Designing a nanobody against a DUF503 domain-containing protein

The target, from Syntrophomonadaceae, has this sequence: MYVIYGHCELFLPYAANLKDKRMVIRSILDRLKKRINISALEIKYQDLWQRSMLGFAAVAASQTDLNLIREAVRSTLDLHLSEAEIIGLNFDIIPIISD

The starting binder is a 126-residue nanobody: QVQLQESGGGLVQAGGSLRLSCAASGNISNALFLGWYRQAPGKERELVASIYRGTKLKYADSVKGRFTISRDNAKNTVYLQMNSLKPEDTAVYYCAAQFKRPVPGNPGLHHLEQYWGQGTQVTVSS

A model of the two together, with the target as the first chain:
Amino acid sequence: MYVIYGHCELFLPYAANLKDKRMVIRSILDRLKKRINISALEIKYQDLWQRSMLGFAAVAASQTDLNLIREAVRSTLDLHLSEAEIIGLNFDIIPIISD
Amino acid sequence: QVQLQESGGGLVQAGGSLRLSCAASGNISNALFLGWYRQAPGKERELVASIYRGTKLKYADSVKGRFTISRDNAKNTVYLQMNSLKPEDTAVYYCAAQFKRPVPGNPGLHHLEQYWGQGTQVTVSS
Repeated sequence: MYVIYGHCELFLPYAANLKDKRMVIRSILDRLKKRINISALEIKYQDLWQRSMLGFAAVAASQTDLNLIREAVRSTLDLHLSEAEIIGLNFDIIPIISD
Repeated sequence: QVQLQESGGGLVQAGGSLRLSCAASGNISNALFLGWYRQAPGKERELVASIYRGTKLKYADSVKGRFTISRDNAKNTVYLQMNSLKPEDTAVYYCAAQFKRPVPGNPGLHHLEQYWGQGTQVTVSS
């Protein structure tokens, strides 16, 4: 059993104010949470309208679950590429129950 | 490190023109984003014009058709041509550059580096 966690830095080239950014970020987070059981929120740059950092964490029972979680995060972000460029996406894994 | 310095501001009558320049101390050809912002007294800073990924231009609605952003990569300079100026265009104008760069010691990871100029005053009299 694993914990998978990480962060994503985003640049929003066309956001003109905080409302524009928050709409994009809410859309990403809502879509991600509908697809998988994950804790996710904006963790940095809340007061900047052209930058965001999202943090996320989930429990995974298997390598298959890890892959599904990574793919769900990546594909959700890819759906929003017209509004938010992925600057960096990083995952880390902590085993919590060994064989 | 990139340093940015604006020039070309000043006092101009309504209907006039100015060309702002933003000189960079380093290469801007690979910048993710180049932008002109402005801030009038008592107002929030707003994006005026931008170049995203080298080719995608965008303008604030209030300046469309009057302002043109451009760059000269050989001179490491970004320009803002401002035509048909209005008193509402009075502000301090700032240039900014955003770079997507590898994290030192972790070459598979990138981060955003942001640089701002000190600003140049534009005053449009009626």

The site spans target strands carrying Phe11, Arg51 and Glu85 to Gly88, and loops carrying Pro13, Tyr14 and Gln50. The binder meets it with all three CDR loops and with framework residue Tyr37, which hydrogen-bonds to target Gln50. Residues are numbered sequentially along each chain, without an antibody scheme.

All structures and binding effects here are computed, and none has been measured. Every mutation is in the binder, and each mutant is made from and compared with the parent sequence, meaning the best design so far.

1. R101E and H110N arrive together in CDR3. Arg101 has no steady target contact, while His110 rests on target Ile87. In which direction, if any, does binding move? Result: Upward; predicted binding improves, and this becomes the parent sequence. Glu101 also makes no steady contact, and Asn110 stays on Ile87. Binder Leu109 now reaches target Leu89 and Asn90, and the backbone of binder Leu112 hydrogen-bonds to target Glu9. The loop may sit better against the strands, but neither mutation can be credited alone.

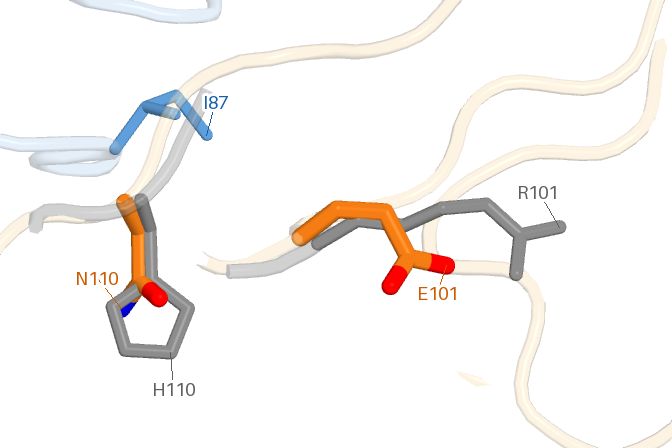
H110N and R101E with target Ile87, showing old side chains in gray, new ones in orange and target residues in blue. These views use one predicted model apiece and draw its polar contacts as dashes; the description keeps to bonds found in a majority of the models.

2. Leu112 in CDR3 packs against target Phe11, Arg51 and Ile87, with its backbone bonded to Glu9. If L112I goes in, is the complex more or less stable? Result: Less stable, by prediction, so leucine stays. Ile112 keeps the same packing partners, but the Glu9 bond disappears, as does one from binder Lys100 to the backbone of target Ile86. Isoleucine branches closer to the main chain, which may nudge the loop out of position.

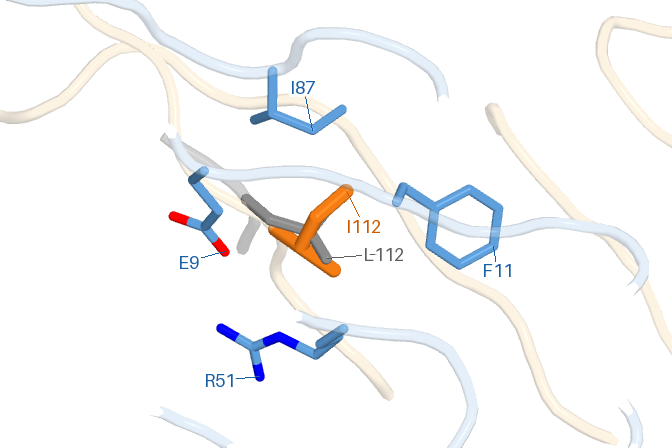
L112I with target Glu9, Phe11, Arg51 and Ile87.

3. Asn110 lies against target Ile87. What is the call on N110T: keep, cut or indifferent? Result: Cut; predicted binding worsens. Thr110 only grazes Ile87 and Gly88. Binder Lys100 loses its bond to the Ile86 backbone, and binder Leu109 leaves Leu89. Asparagine may support a loop shape that the branched threonine holds less well.

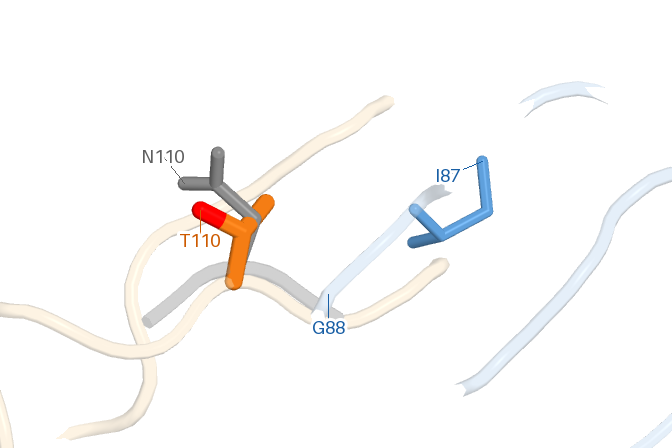
N110T with target Ile87 and Gly88.

4. Gly105 in CDR3 has no steady contact with the target. Does G105S improve binding over the parent sequence? Result: Yes, modelled binding improves, and G105S is carried forward. Ser105 makes no steady contact either, so the interface does not explain the gain. Serine is less flexible than glycine and might steady the loop.

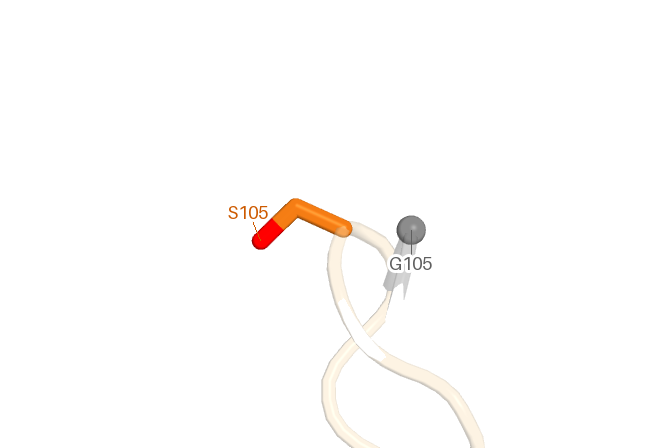
G105S, with no target residue near enough to be drawn.

5. Leu32 in CDR1 packs against target Phe11 and Glu85. What would you expect L32T to do to binding strength, if anything? Result: Probably weaken it greatly, and the mutant is dropped. The prediction no longer settles on a reliable binding arrangement. Threonine is shorter and more polar, so it plausibly cannot cover the Phe11 ring as leucine does.

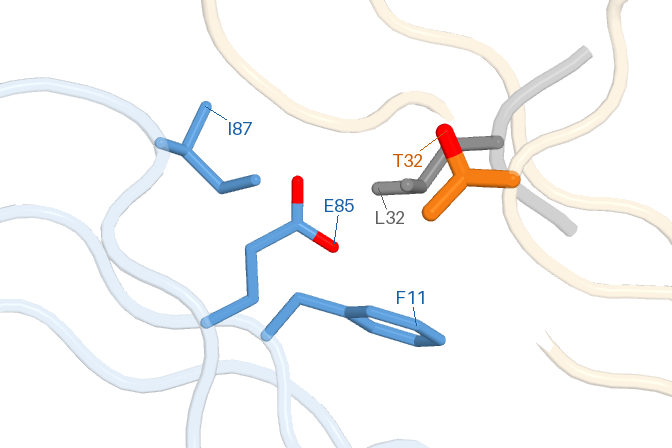
L32T with target Phe11, Glu85 and Ile87.

6. Arg53 in CDR2 forms a salt bridge with target Glu85. Is binding better after R53K, or not? Result: Not better; it is predicted to be about the same, and the parent sequence keeps arginine. Lys53 preserves the salt bridge, suggesting that either long, positively charged side chain can serve.

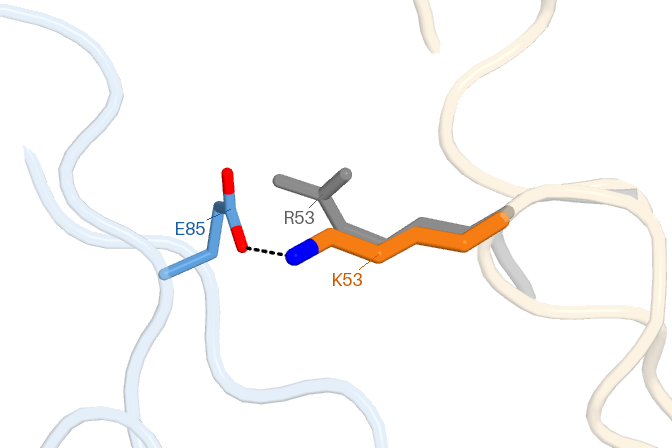
R53K with target Glu85.

7. R53N puts a neutral amide in place of the arginine that pairs with target Glu85. Which way, if either, does binding go? Result: Downward; computed binding deteriorates, and Arg53 remains. Asn53 hardly meets Glu85, and the salt bridge is gone. Set beside the lysine mutant, this points to charge and reach as the useful properties, without separating them.

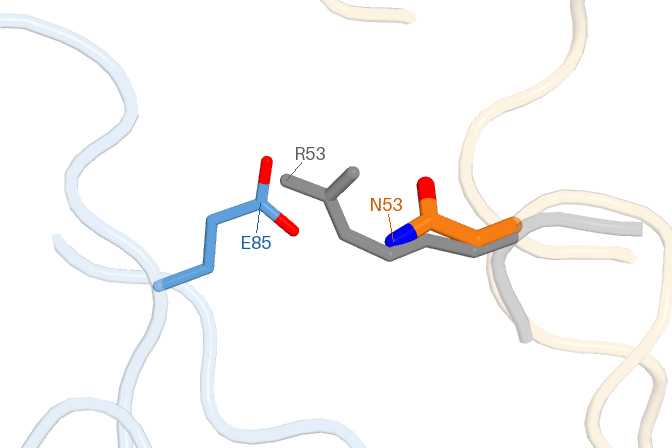
R53N with target Glu85.

8. Phe33 in CDR1 sits against target Phe11 and Pro13. Would F33L make the complex more or less stable? Result: Much less stable in the model, so phenylalanine is retained. Leu33 touches Phe11 but no longer Pro13, and neighbouring binder Leu32 loses contact with Glu85. Hydrophobicity alone seems insufficient, since a broad ring spans a patch that leucine only partly covers.

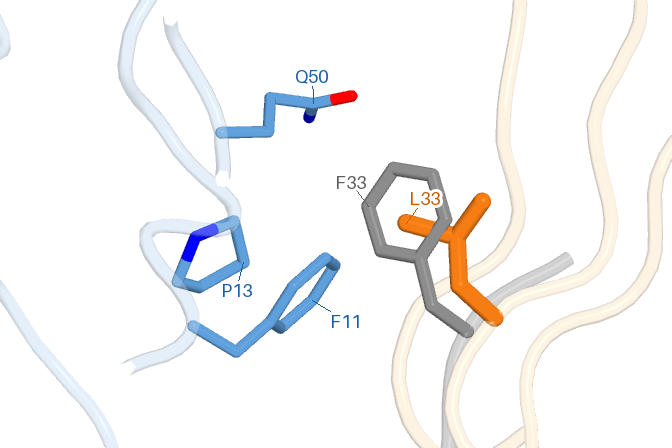
F33L with target Phe11, Pro13 and Gln50.

9. Y52D in CDR2 is paired with L112M. Tyr52 packs against target Phe11, Pro13 and Tyr14 and hydrogen-bonds to Glu85. Leu112 rests on Phe11, Arg51 and Ile87, its backbone now bonded to both Glu9 and Arg51. Keep, cut or indifferent? Result: Cut; predicted binding worsens sharply, and no dependable pose emerges. Aspartate removes a ring and could bring negative charge near Glu85, while methionine is more flexible than leucine. Either or both could be responsible.

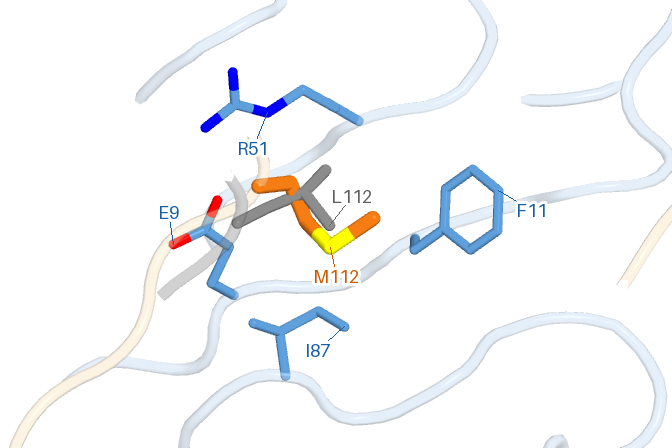
L112M with target Glu9, Phe11, Arg51 and Ile87.

10. N110Y and L112Y put aromatic rings into CDR3, where Asn110 touches target Ile87 and Leu112 lies against Phe11, Arg51 and Ile87. Does this version bind better than the parent sequence? Result: No, predicted binding declines steeply, and both are discarded. The binder cannot be placed with confidence. The rings may crowd the surface around Ile87, though the pair does not reveal which matters more.

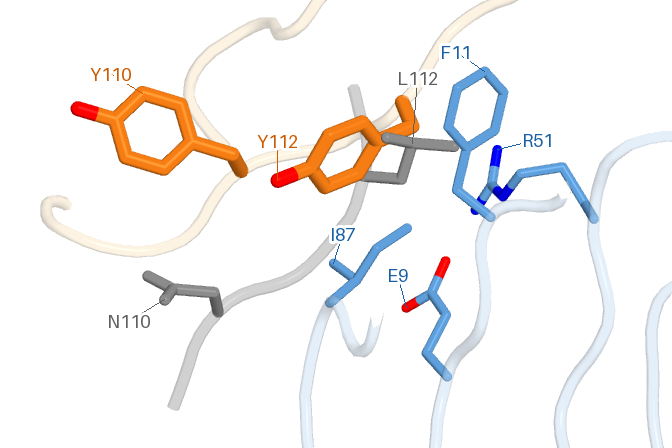
L112Y and N110Y with target Glu9, Phe11, Arg51 and Ile87.

11. His111 in CDR3 only brushes target Glu9 and Ile87. What should H111K do to the strength of binding? Result: Probably weaken it, according to the prediction, so histidine stays. Lys111 touches the same residues just as lightly and forms no salt bridge with Glu9. The contacts do not account for the decline, but they show that a nearby opposite charge does not guarantee a pairing.

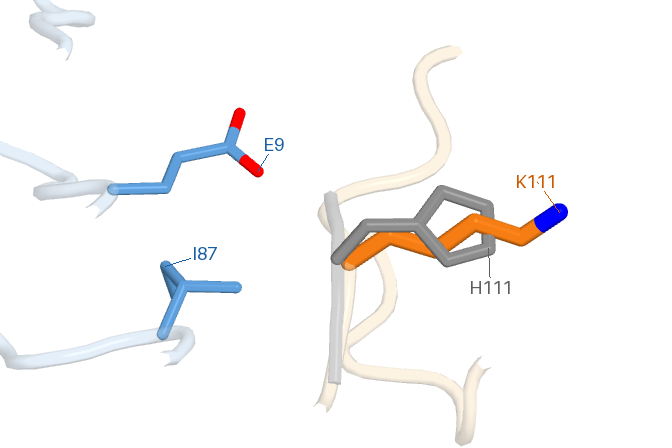
H111K with target Glu9 and Ile87.

12. L112A trims to a methyl group the side chain that lies against target Phe11, Arg51 and Ile87. Is binding better afterwards, or not? Result: Not; it is predicted to be far worse, and Leu112 is kept. The model finds no trustworthy pose. Alanine has the same backbone groups available for hydrogen bonding, so the likely problem is lost nonpolar bulk. Together with the isoleucine mutant, this suggests that both size and shape count.

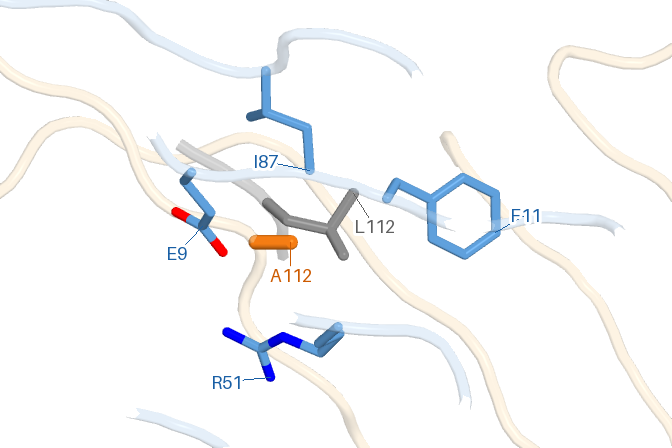
L112A with target Glu9, Phe11, Arg51 and Ile87.

13. Lys100 in CDR3 forms a salt bridge with target Glu85, hydrogen-bonds to the Ile86 backbone and lies along Ile87. In which direction, if any, does K100N shift binding? Result: Downward; predicted binding deteriorates, and the parent sequence stands. Asn100 retains only the Ile87 packing, and binder Leu109 slips off Leu89. Lysine probably suits this spot because its carbon chain covers Ile87 while its charged tip reaches the polar partners.

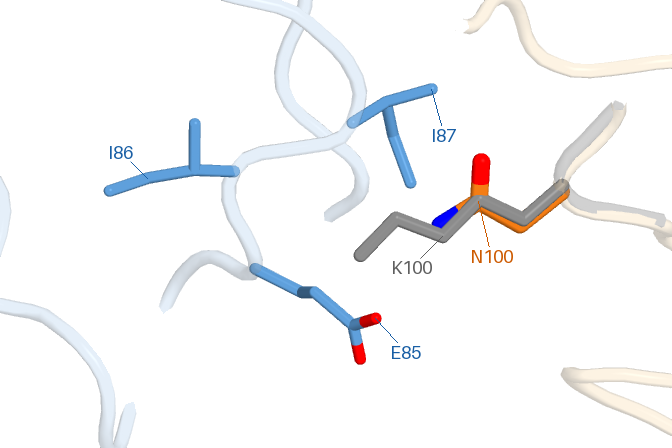
K100N with target Glu85, Ile86 and Ile87.

14. L32I and K100Y are made together. Leu32 touches target Phe11 and Glu85, while Lys100 engages Glu85, Ile86 and Ile87. Would the complex be more or less stable? Result: Far less stable, as computed, and neither is adopted. The binder's position becomes uncertain. Tyrosine cannot replace the salt bridge, and isoleucine branches near the backbone as Thr32 does. Both are plausible costs, but their shares are unknown.

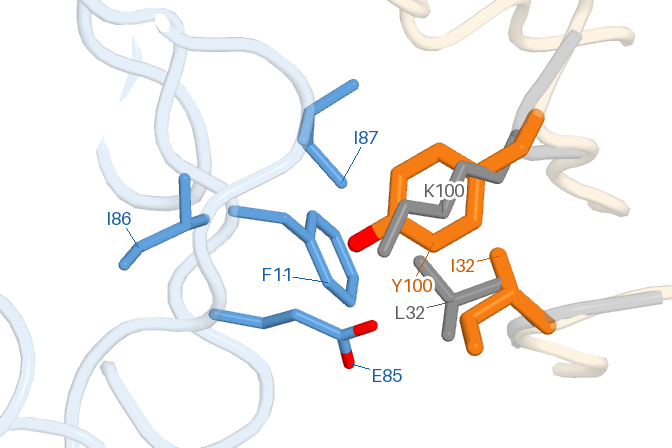
K100Y and L32I laid onto the parent sequence's pose, with target Phe11, Glu85, Ile86 and Ile87.

15. Gln98 in CDR3 packs against target Phe11. Is Q98F a keep, a cut or a matter of indifference? Result: Keep; predicted binding improves, making this the parent sequence. Phe98 has the same partner, Phe11. An aromatic ring probably matches that nonpolar surface better than an amide, which is costly to shield from water.

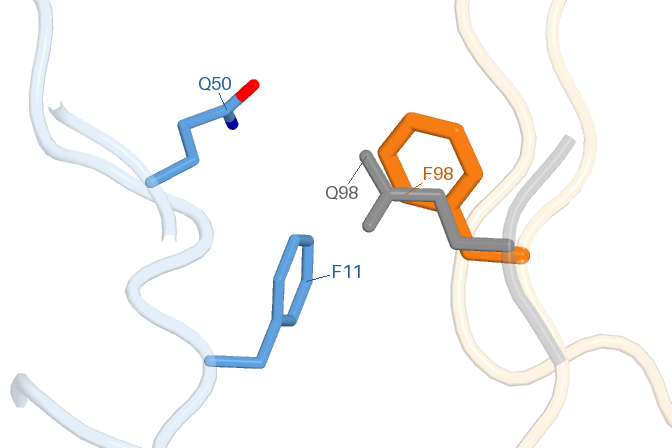
Q98F with target Phe11 and Gln50.

16. K58H in CDR2 comes with Q114K in CDR3. Lys58 rests on target Tyr14 and hydrogen-bonds to its backbone, while Gln114 packs against and hydrogen-bonds to target Arg51. Does this mutant improve on the parent sequence? Result: No, modelled binding declines greatly, and the pair is rejected. His58 and Lys114 keep the packing but lose the hydrogen bonds, and binder Leu32 comes off Phe11. Lys114 also sets a positive charge close to Arg51. Repulsion may contribute, but neither mutation is tested alone.

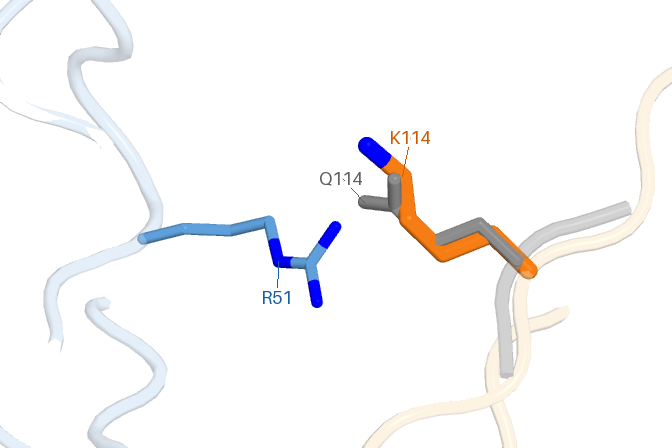
Q114K with target Arg51.

The best design overall is mutant 15, which carries Q98F, R101E, G105S and H110N. It has a confidently modelled interface and is predicted to bind far better than the starting nanobody.

Its sequence is: QVQLQESGGGLVQAGGSLRLSCAASGNISNALFLGWYRQAPGKERELVASIYRGTKLKYADSVKGRFTISRDNAKNTVYLQMNSLKPEDTAVYYCAAFFKEPVPSNPGLNHLEQYWGQGTQVTVSS

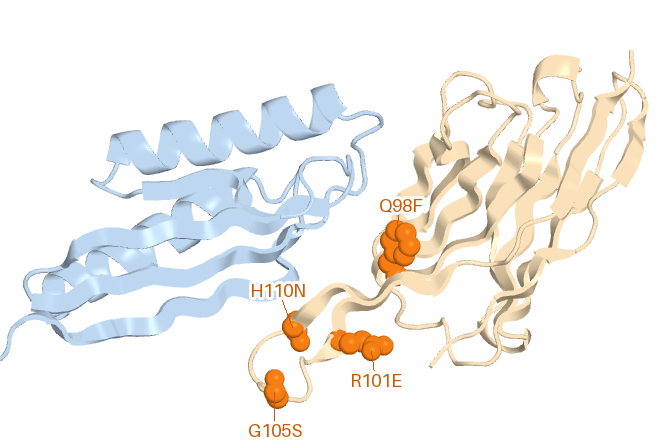
The whole final complex, with the target in pale blue, the binder in pale orange and side chains that differ from the start as orange spheres.

What does this target want from a binder? The predictions favor close nonpolar cover around target Phe11: leucine at binder positions 32 and 112, and aromatic rings at 33 and 98. Beside target Glu85 they favor long, positive side chains, with lysine at 100 and either arginine or lysine at 53.

Along target Ile87 to Asn90, the favored CDR3 has Leu109, Asn110 and His111, although Leu109 itself is never varied. Ser105 is preferred to glycine despite having no steady contact, and Glu101 comes along with no separate evidence of benefit. The best model also uses binder Tyr52 at Pro13, Tyr14 and Glu85, Lys58 at Tyr14, Gln114 at Arg51 and Tyr37 at Gln50, none of them tested singly.

The predictions argue against shrinking the side chains around Phe11, giving up the salt bridges to Glu85, or branching near the backbone at 32, 110 or 112. Less certainly, because the evidence comes from paired mutations, they discourage aspartate at 52, bulky rings at 100, 110 and 112, and a positive charge at 114 facing target Arg51.